Designing a nanobody against an Aminobacter porin

The target is a porin from an unclassified Aminobacter, or possibly one domain of it: MVRGGVDVALGSIATGRVAVQYVNDEPGYYRAALGGSEWSVLAAVDIKATDTVAVNLVGAWYDDGPSGLVQREWEASVGLNWQPFGNNSLQIRPEITYVNNRDVDDNWGATLRFQRNF

The starting nanobody, numbered sequentially along its chain: QVKLQQSGGGLVQPGGSLRLSCAASESLSNFLFVGWYRQAPGNQRELVATISFAGAIDYADSVKGRFTISRDNAKNTVYLQMNNLEPGDTAVYYCNLLGLGKGANLVDYWGQGTQVTVSS

Predicted complex (target, then binder):
């Protein structure tokens, strides 16, 4: 497996991450975790939108692998982390997700999480 | 440091069902993939099922239609429902969380393992 990537500041409030990954034909668990793809591109952006709200964006693209049968082509998520008290004692995290597939129907989801740390 | 606590294994007759659980010490949405692997004696560890960060699900061919992976993000827990169990499903089952670390590094966390035994 070969992987390269970079973290970059995007102004004063955001950080971007990009990685390119190649997984050869070894039948290891990393290839299985990537759904059989050889090439993948991963990107994430973390934004401190306010003192109490952070935004997280994640995207991934996957090739169709040596089999030509990998369905997952790209996927994305948009999430917020709202900390109304300015710390991690309460976190409110809505998220929307989307999966684009090559030959089958796409999927999407939405979740809302409340996390209380004492 | 992420901690994983597995539960739910055991001995069952062929055709029976078990549900495995894996509770994480932090949010599952922090991980690119969450999943289940198994290792029978004398074999390599193999994939059973995974869910990606966006909800894409993949199964090993040998378990499709019998096993169902799911997650409860509110409880930080991933599940494996195993139906119509066969003697060939006998193995130690491991949950795995695969994260995207800094510099785009992959960061793995593994559960302690849960024995599942299918025999008459």
């Amino acid at each position: 497996m070969v992987r390269g990537g970079v973290d970059v500041a995007l102004g004063s409030i955001a950080t971007g991450r990009v990685a390119v990954q190649y997984v050869n034909d070894e039948p290891g668990y990393y290839r299985a975790a990537l759904g059989g793809s050889e090439w993948s591109v991963l990107a994430a952006v973390d934004i401190k939108a306010t003192d109490t709200v952070a935004v997280n964006l994640v995207g991934a693209w996957y090739d169709d692998g040596p089999s030509g049968l990998v369905q997952r082509e790209w996927e994305a998520s948009v999430g917020l982390n709202w900390q109304p008290f300015g710390n991690n004692s309460l976190q409110i995290r809505p998220e929307i997700t989307y999966v684009n597939n090559r030959d089958v129907d796409d999927n999407w989801g939405a979740t809302l999480r409340f996390q209380r740390n004492f | 440091q992420v901690k994983l606590q597995q539960s739910g294994g055991g001995l069952v007759q062929p055709g029976g069902s078990l549900r495995l659980s894996c509770a994480a010490s932090e949010s599952l949405s922090n991980f690119l993939f969450v999943g289940w692997y198994r290792q029978a004696p004398g074999n390599q560890r193999e994939l059973v099922a995974t869910i990606s960060f966006a909800g894409a699900i993949d199964y090993a061919d040998s378990v499709k239609g019998r096993f169902t992976i799911s997650r409860d993000n509110a409880k930080n827990t991933v599940y494996l429902q195993m139906n119509n169990l066969e003697p060939g499903d006998t193995a130690v089952y491991y949950c795995n969380l695969l994260g995207l670390g800094k510099g785009a590094n992959l960061v793995d966390y593994w559960g302690q393992g849960t024995q599942v035994t299918v025999s008459s």

Every structure and binding effect described here is a computational prediction, not a measurement.

1. Problem: If I introduce A56->V + D58->L into the starting design, our first baseline, does predicted binding go down? Solution: Yes, it drops. In the binder's CDR2, A56 rests against target V99 and D58 forms a salt bridge with target R72. The candidate has no reliable placement on the porin. Leucine cannot pair with arginine, a plausible cause, but the bulkier valine may also contribute.

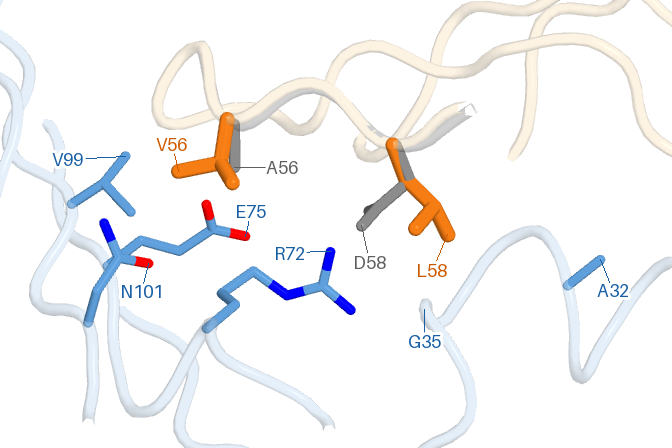
A56->V + D58->L overlaid on the baseline pose near target R72 and V99, with old side chains gray, new ones orange and target residues blue. These views use one predicted model apiece and draw its polar contacts as dashes; the text goes by what most predictions agree on, which may be fewer bonds.

2. Problem: Assuming the V34->L candidate were built, would it beat the baseline at binding the target? Solution: Probably not; they are predicted to be even. Neither side chain at this CDR1 position keeps a contact with the porin. Elsewhere, binder A54 gains packing against target T97, and binder L106 against target L42, without a clear benefit. The baseline stays.

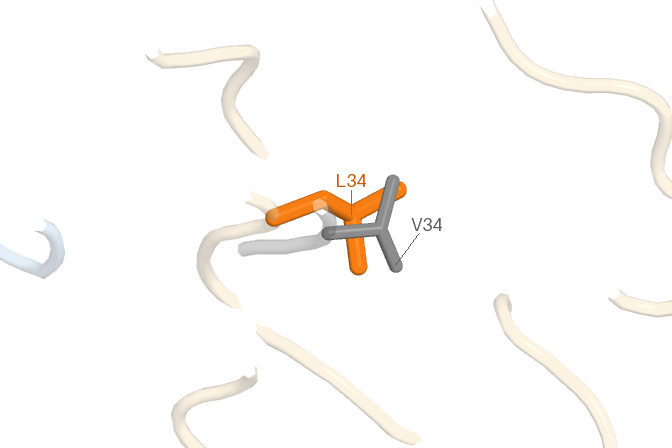
V34->L, with no target residue close enough to be drawn.

3. Problem: Were the binder to carry L32->V + A54->V, how would it fare? Solution: Likely worse than the baseline. L32 in CDR1 only grazes target L42, while A54 in CDR2 sits against target E75 and hydrogen-bonds through its backbone to target T97. The candidate's pose is uncertain. A branched valine may crowd that close backbone approach, though shortening L32 could matter too.

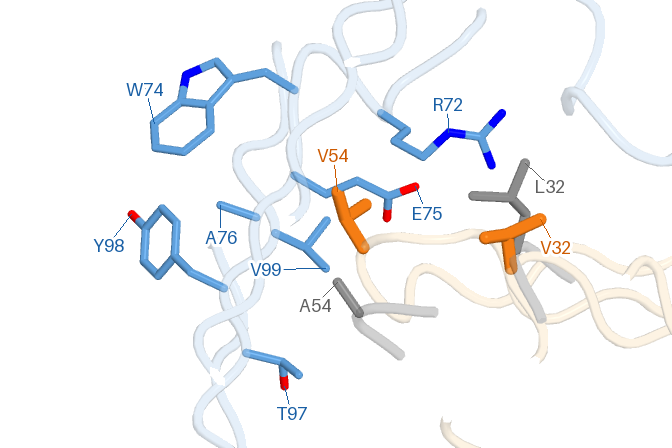
L32->V + A54->V overlaid on the baseline pose near target E75, T97 and V99.

4. Problem: Is the E26->Q + S29->D candidate predicted to bind less well than the baseline? Solution: No, better. Both mutations lie in CDR1, where position 26 holds no lasting contact before or after. Binder S29 merely brushes target E95, whereas D29 lies against target R93 and forms salt bridges with R93 and R113. Binder F33 loses its packing on target R72. Placing an acid beside these arginines probably explains the gain, although neither mutation is tested alone. Both enter the baseline.

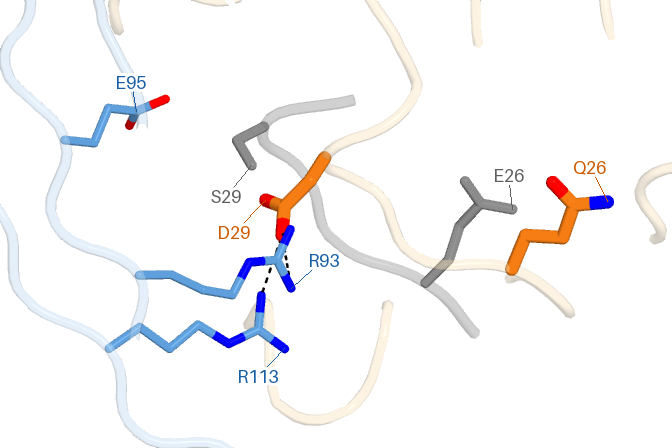
E26->Q + S29->D with target R93, E95 and R113.

5. Problem: If I introduce F53->Y + L100->N, does predicted binding go down? Solution: Yes, sharply. F53 in CDR2 covers a patch on the target's strands formed by V58, G59, A60, E75, A76 and S77. L100 in CDR3 hydrogen-bonds through its backbone to target R17. No dependable pose remains. Both mutations add polarity, and tyrosine's hydroxyl may be hard to bury on this patch, but their effects cannot be separated.

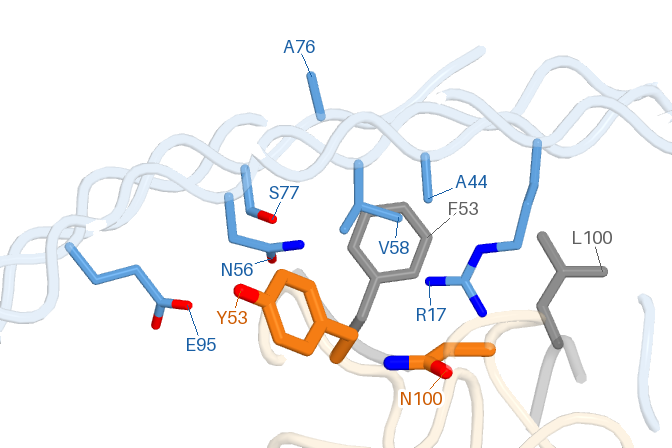
F53->Y + L100->N overlaid on the baseline pose near target R17, V58, A76 and S77.

6. Problem: Assuming the F53->H candidate were built, would it beat the baseline? Solution: Probably not; it is predicted to fall far short. This mutation alone leaves the binder without a convincing placement. Histidine keeps a flat ring but is smaller and more polar. The small side chains around target G59 and A76 seem to leave a shallow surface that phenylalanine's nonpolar face covers better.

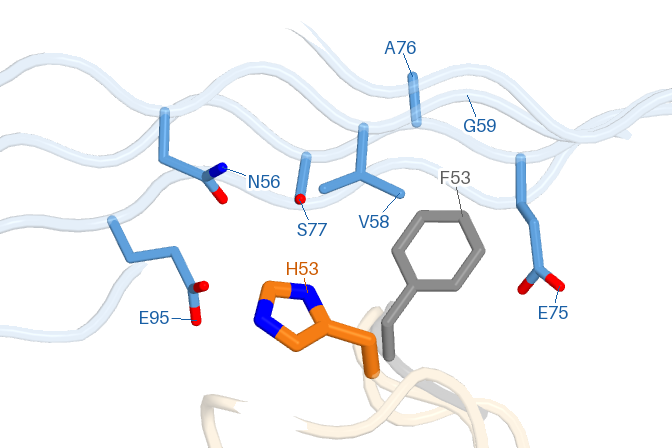
F53->H overlaid on the baseline pose near target V58, G59, E75, A76 and S77.

7. Problem: Were the binder to carry D29->K + F53->L, how would it fare? Solution: Likely far worse than the baseline, with no settled pose. Lysine puts a positive charge where binder D29 pairs with target R93 and R113. Leucine stays hydrophobic but lacks the broad ring that lies across the target's strands. Either change could account for the loss.

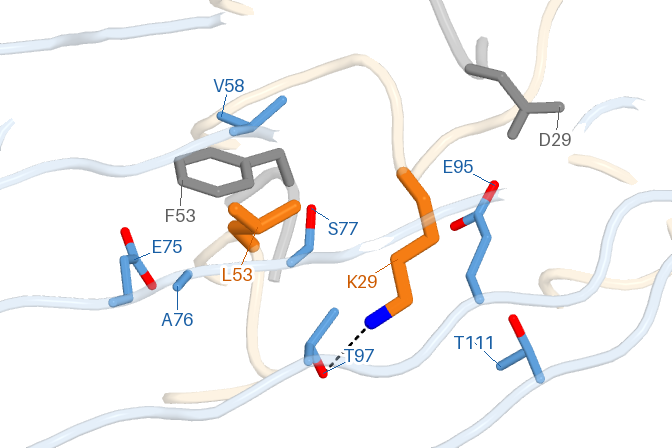
D29->K + F53->L with target V58, E75, A76, S77 and E95.

8. Problem: Is the F53->L + A54->S candidate predicted to bind less well than the baseline? Solution: Yes, much less well, and its position on the porin is unclear. The ring is gone again, and serine adds a hydroxyl where binder A54 fits against target E75 and T97. Both leucine candidates fare poorly, hinting that hydrophobicity alone is insufficient at position 53, though each carries another mutation.

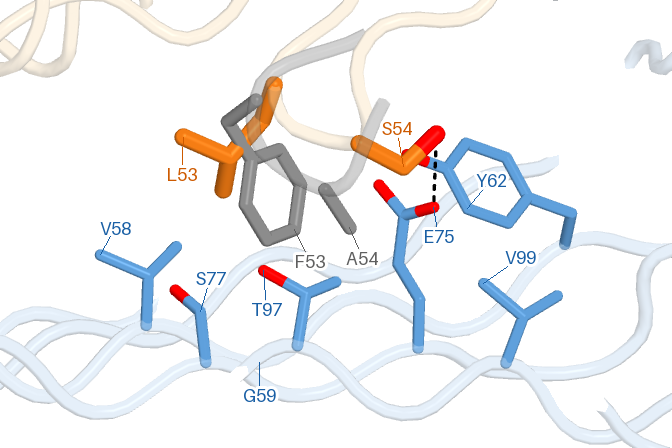
F53->L + A54->S with target V58, G59, E75, S77 and T97.

9. Problem: If I introduce L32->N + A54->F, does predicted binding go down? Solution: Yes, steeply, and the pose becomes unreliable. Binder L32 lightly touches target L42 and V58, nonpolar neighbours that offer asparagine little. Phenylalanine may be too large to preserve binder A54's backbone hydrogen bond to target T97. Limited room at position 54 would fit the valine and serine candidates too, but none isolates it.

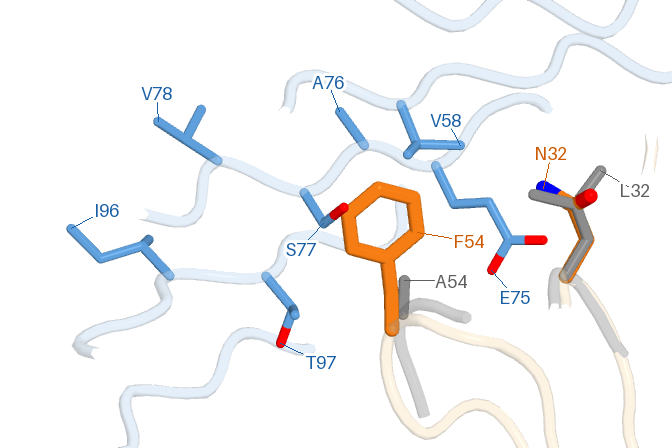
L32->N + A54->F overlaid on the baseline pose near target V58, E75 and T97.

10. Problem: Assuming the S52->D candidate were built, would it beat the baseline? Solution: Probably not; it is expected to fall well short. S52 in CDR2 hydrogen-bonds to target E75, and with aspartate no trustworthy pose emerges. The likely reason is that a hydroxyl donor gives way to a negative charge facing another negative charge.

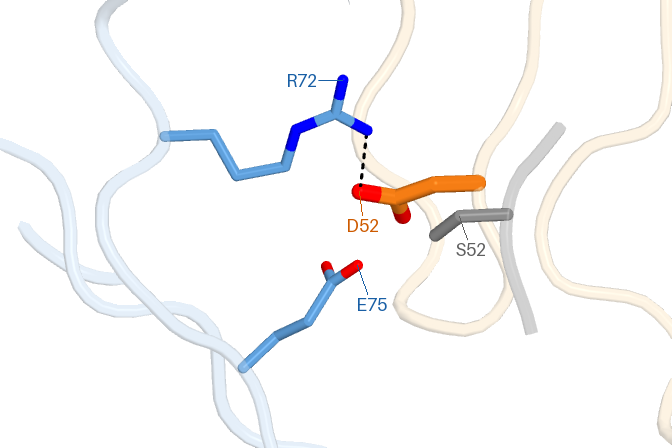
S52->D with target R72 and E75.

11. Problem: Were the binder to carry S52->G + A56->Q, how would it fare? Solution: Likely much worse than the baseline, with its placement in doubt. Glycine removes the hydroxyl that bonds to target E75, and glutamine puts a long polar side chain where alanine meets target V99. Losing the hydrogen bond would explain both results at position 52, but glutamine may share the responsibility here.

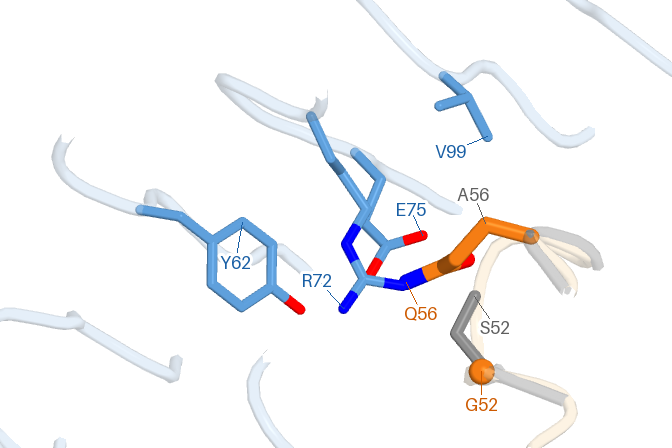
S52->G + A56->Q overlaid on the baseline pose near target E75 and V99.

12. Problem: Is the D58->K candidate predicted to bind less well than the baseline? Solution: Yes, far less well. Binder D58 pairs with R72 in a target loop, and reversing its charge leaves no credible pose. Lysine presumably both forfeits the salt bridge and repels the arginine. Together with the earlier leucine candidate, this argues for an acid here.

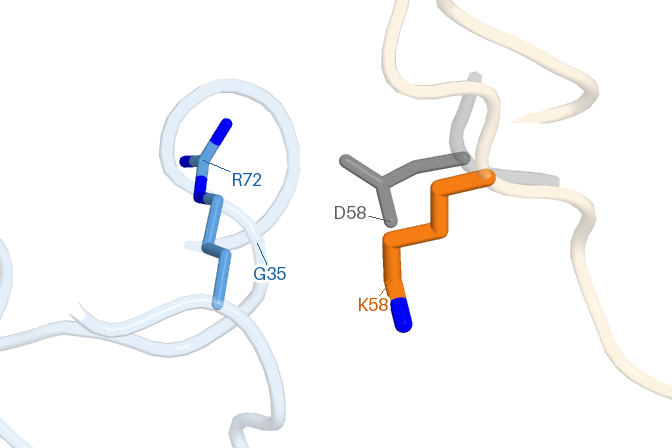
D58->K with target G35 and R72.

13. Problem: If I introduce F53->H + G103->T, does predicted binding go down? Solution: Yes, heavily, again without a reliable pose. G103 in CDR3 hydrogen-bonds through its backbone to target D7, and threonine could restrict that backbone. However, F53->H alone already causes a large predicted loss, so this candidate says little about position 103.

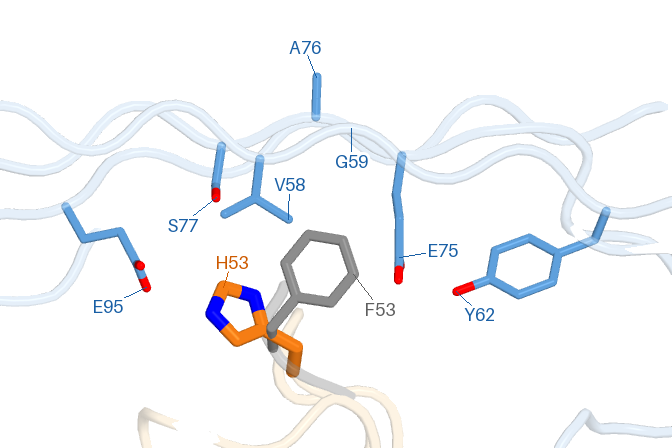
The F53->H mutation with target V58, G59, E75, A76 and S77.

14. Problem: Assuming the L100->F + L106->F candidate were built, would it beat the baseline? Solution: Probably not; it is predicted to fall short. In CDR3, F100 lies against target R17 and L42 but loses leucine's backbone hydrogen bond to R17. F106 keeps the packing on target R3, Q21 and L42, adding A19 and a backbone hydrogen bond to R3. Elsewhere, binder D29 loses its salt bridge to target R93, binder F53 its contact with target G59, and binder G103 its bond to target D7. The larger rings seem to gain local contact by shifting the binder off other anchors.

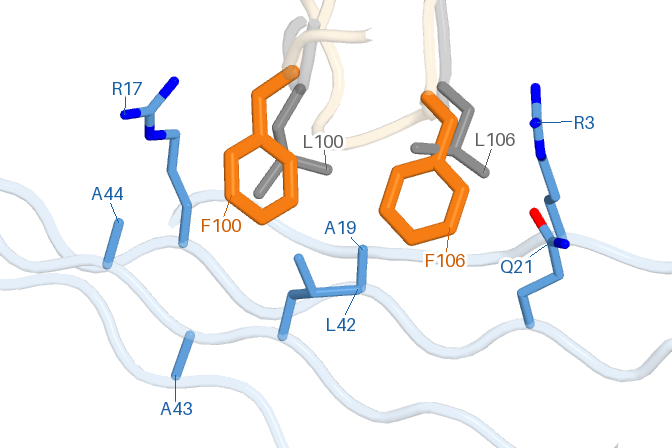
L100->F + L106->F with target R3, R17, A19, Q21 and L42.

15. Problem: Were the binder to carry K102->E, how would it fare? Solution: Likely far better than the baseline. Both lysine and glutamate at this CDR3 position only skim target D7, while binder L100 gains packing against target R17 and A43. The direct contacts do not explain so large a gain, since an acid near D7 would ordinarily be unfavorable. The loop may settle better near the target's arginines, but that is conjecture. E102 joins the baseline.

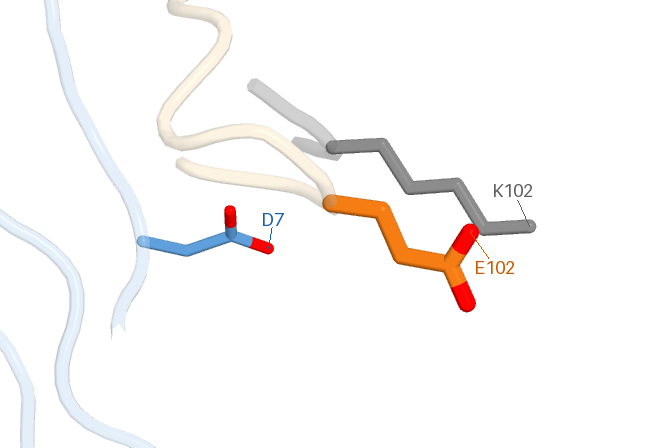
K102->E with target D7.

16. Problem: Is the V34->L + A104->G candidate predicted to bind less well than the baseline? Solution: No, it is predicted to bind better. Binder position 34 again makes no stable contact. In CDR3, A104 presses against target G5, V6 and R17, whereas G104 lightly touches G4 through D7 and R17 through A19. Binder G103 gains a backbone-to-backbone hydrogen bond with target V6. Removing the methyl group may let the loop lie closer along that strand. V34->L was neutral on an earlier baseline, which points toward glycine without isolating it. Both mutations are kept.

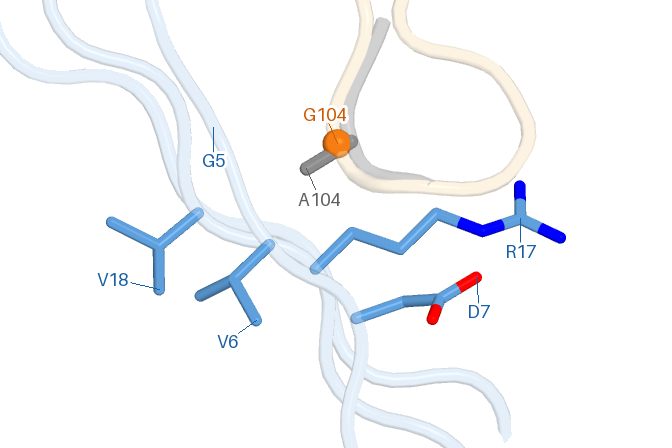
The A104->G mutation with target G5, V6, D7, R17 and V18.

The best design carries E26->Q + S29->D + V34->L + K102->E + A104->G. It has a confidently modelled interface and is predicted to bind far better than the start.

Its sequence: QVKLQQSGGGLVQPGGSLRLSCAASQSLDNFLFLGWYRQAPGNQRELVATISFAGAIDYADSVKGRFTISRDNAKNTVYLQMNNLEPGDTAVYYCNLLGLGEGGNLVDYWGQGTQVTVSS

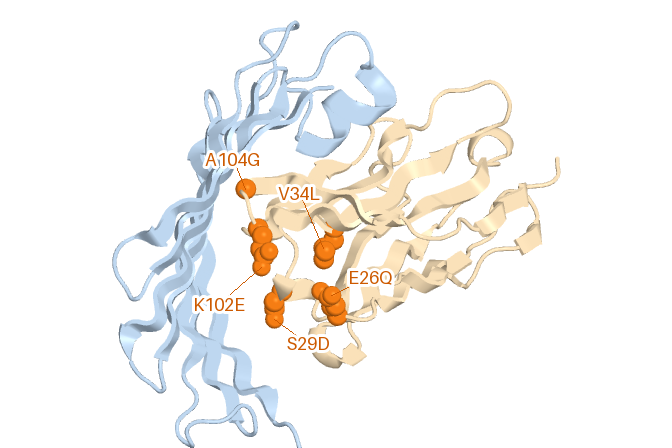
The final complex, with the target pale blue, the binder pale orange and side chains that differ from the start shown as orange spheres.

Against this porin, the predictions favor a CDR2 that keeps phenylalanine at 53 over the target's V58 to A60 and E75 to S77 strands, a hydroxyl at 52 for target E75, and an acid at 58 for target R72. Alanine appears to suit binder positions 54 and 56, though they change only alongside other mutations. In CDR1, aspartate at 29 complements target R93 and R113.

In CDR3, they favor glutamate at 102, leucines at 100 and 106, and glycines at 103 and 104, where the backbone runs beside target V6 and D7. The final model also pairs binder D108 with target R3, and sets framework Y37, R45, L47 and W110 against the target helix bearing Y29 and A32, though no candidate tests these contacts.

The predictions argue against replacing binder F53, placing an acid opposite target E75, putting lysine opposite the target's arginines, and enlarging both CDR3 leucines at the expense of existing hydrogen bonds and salt bridges.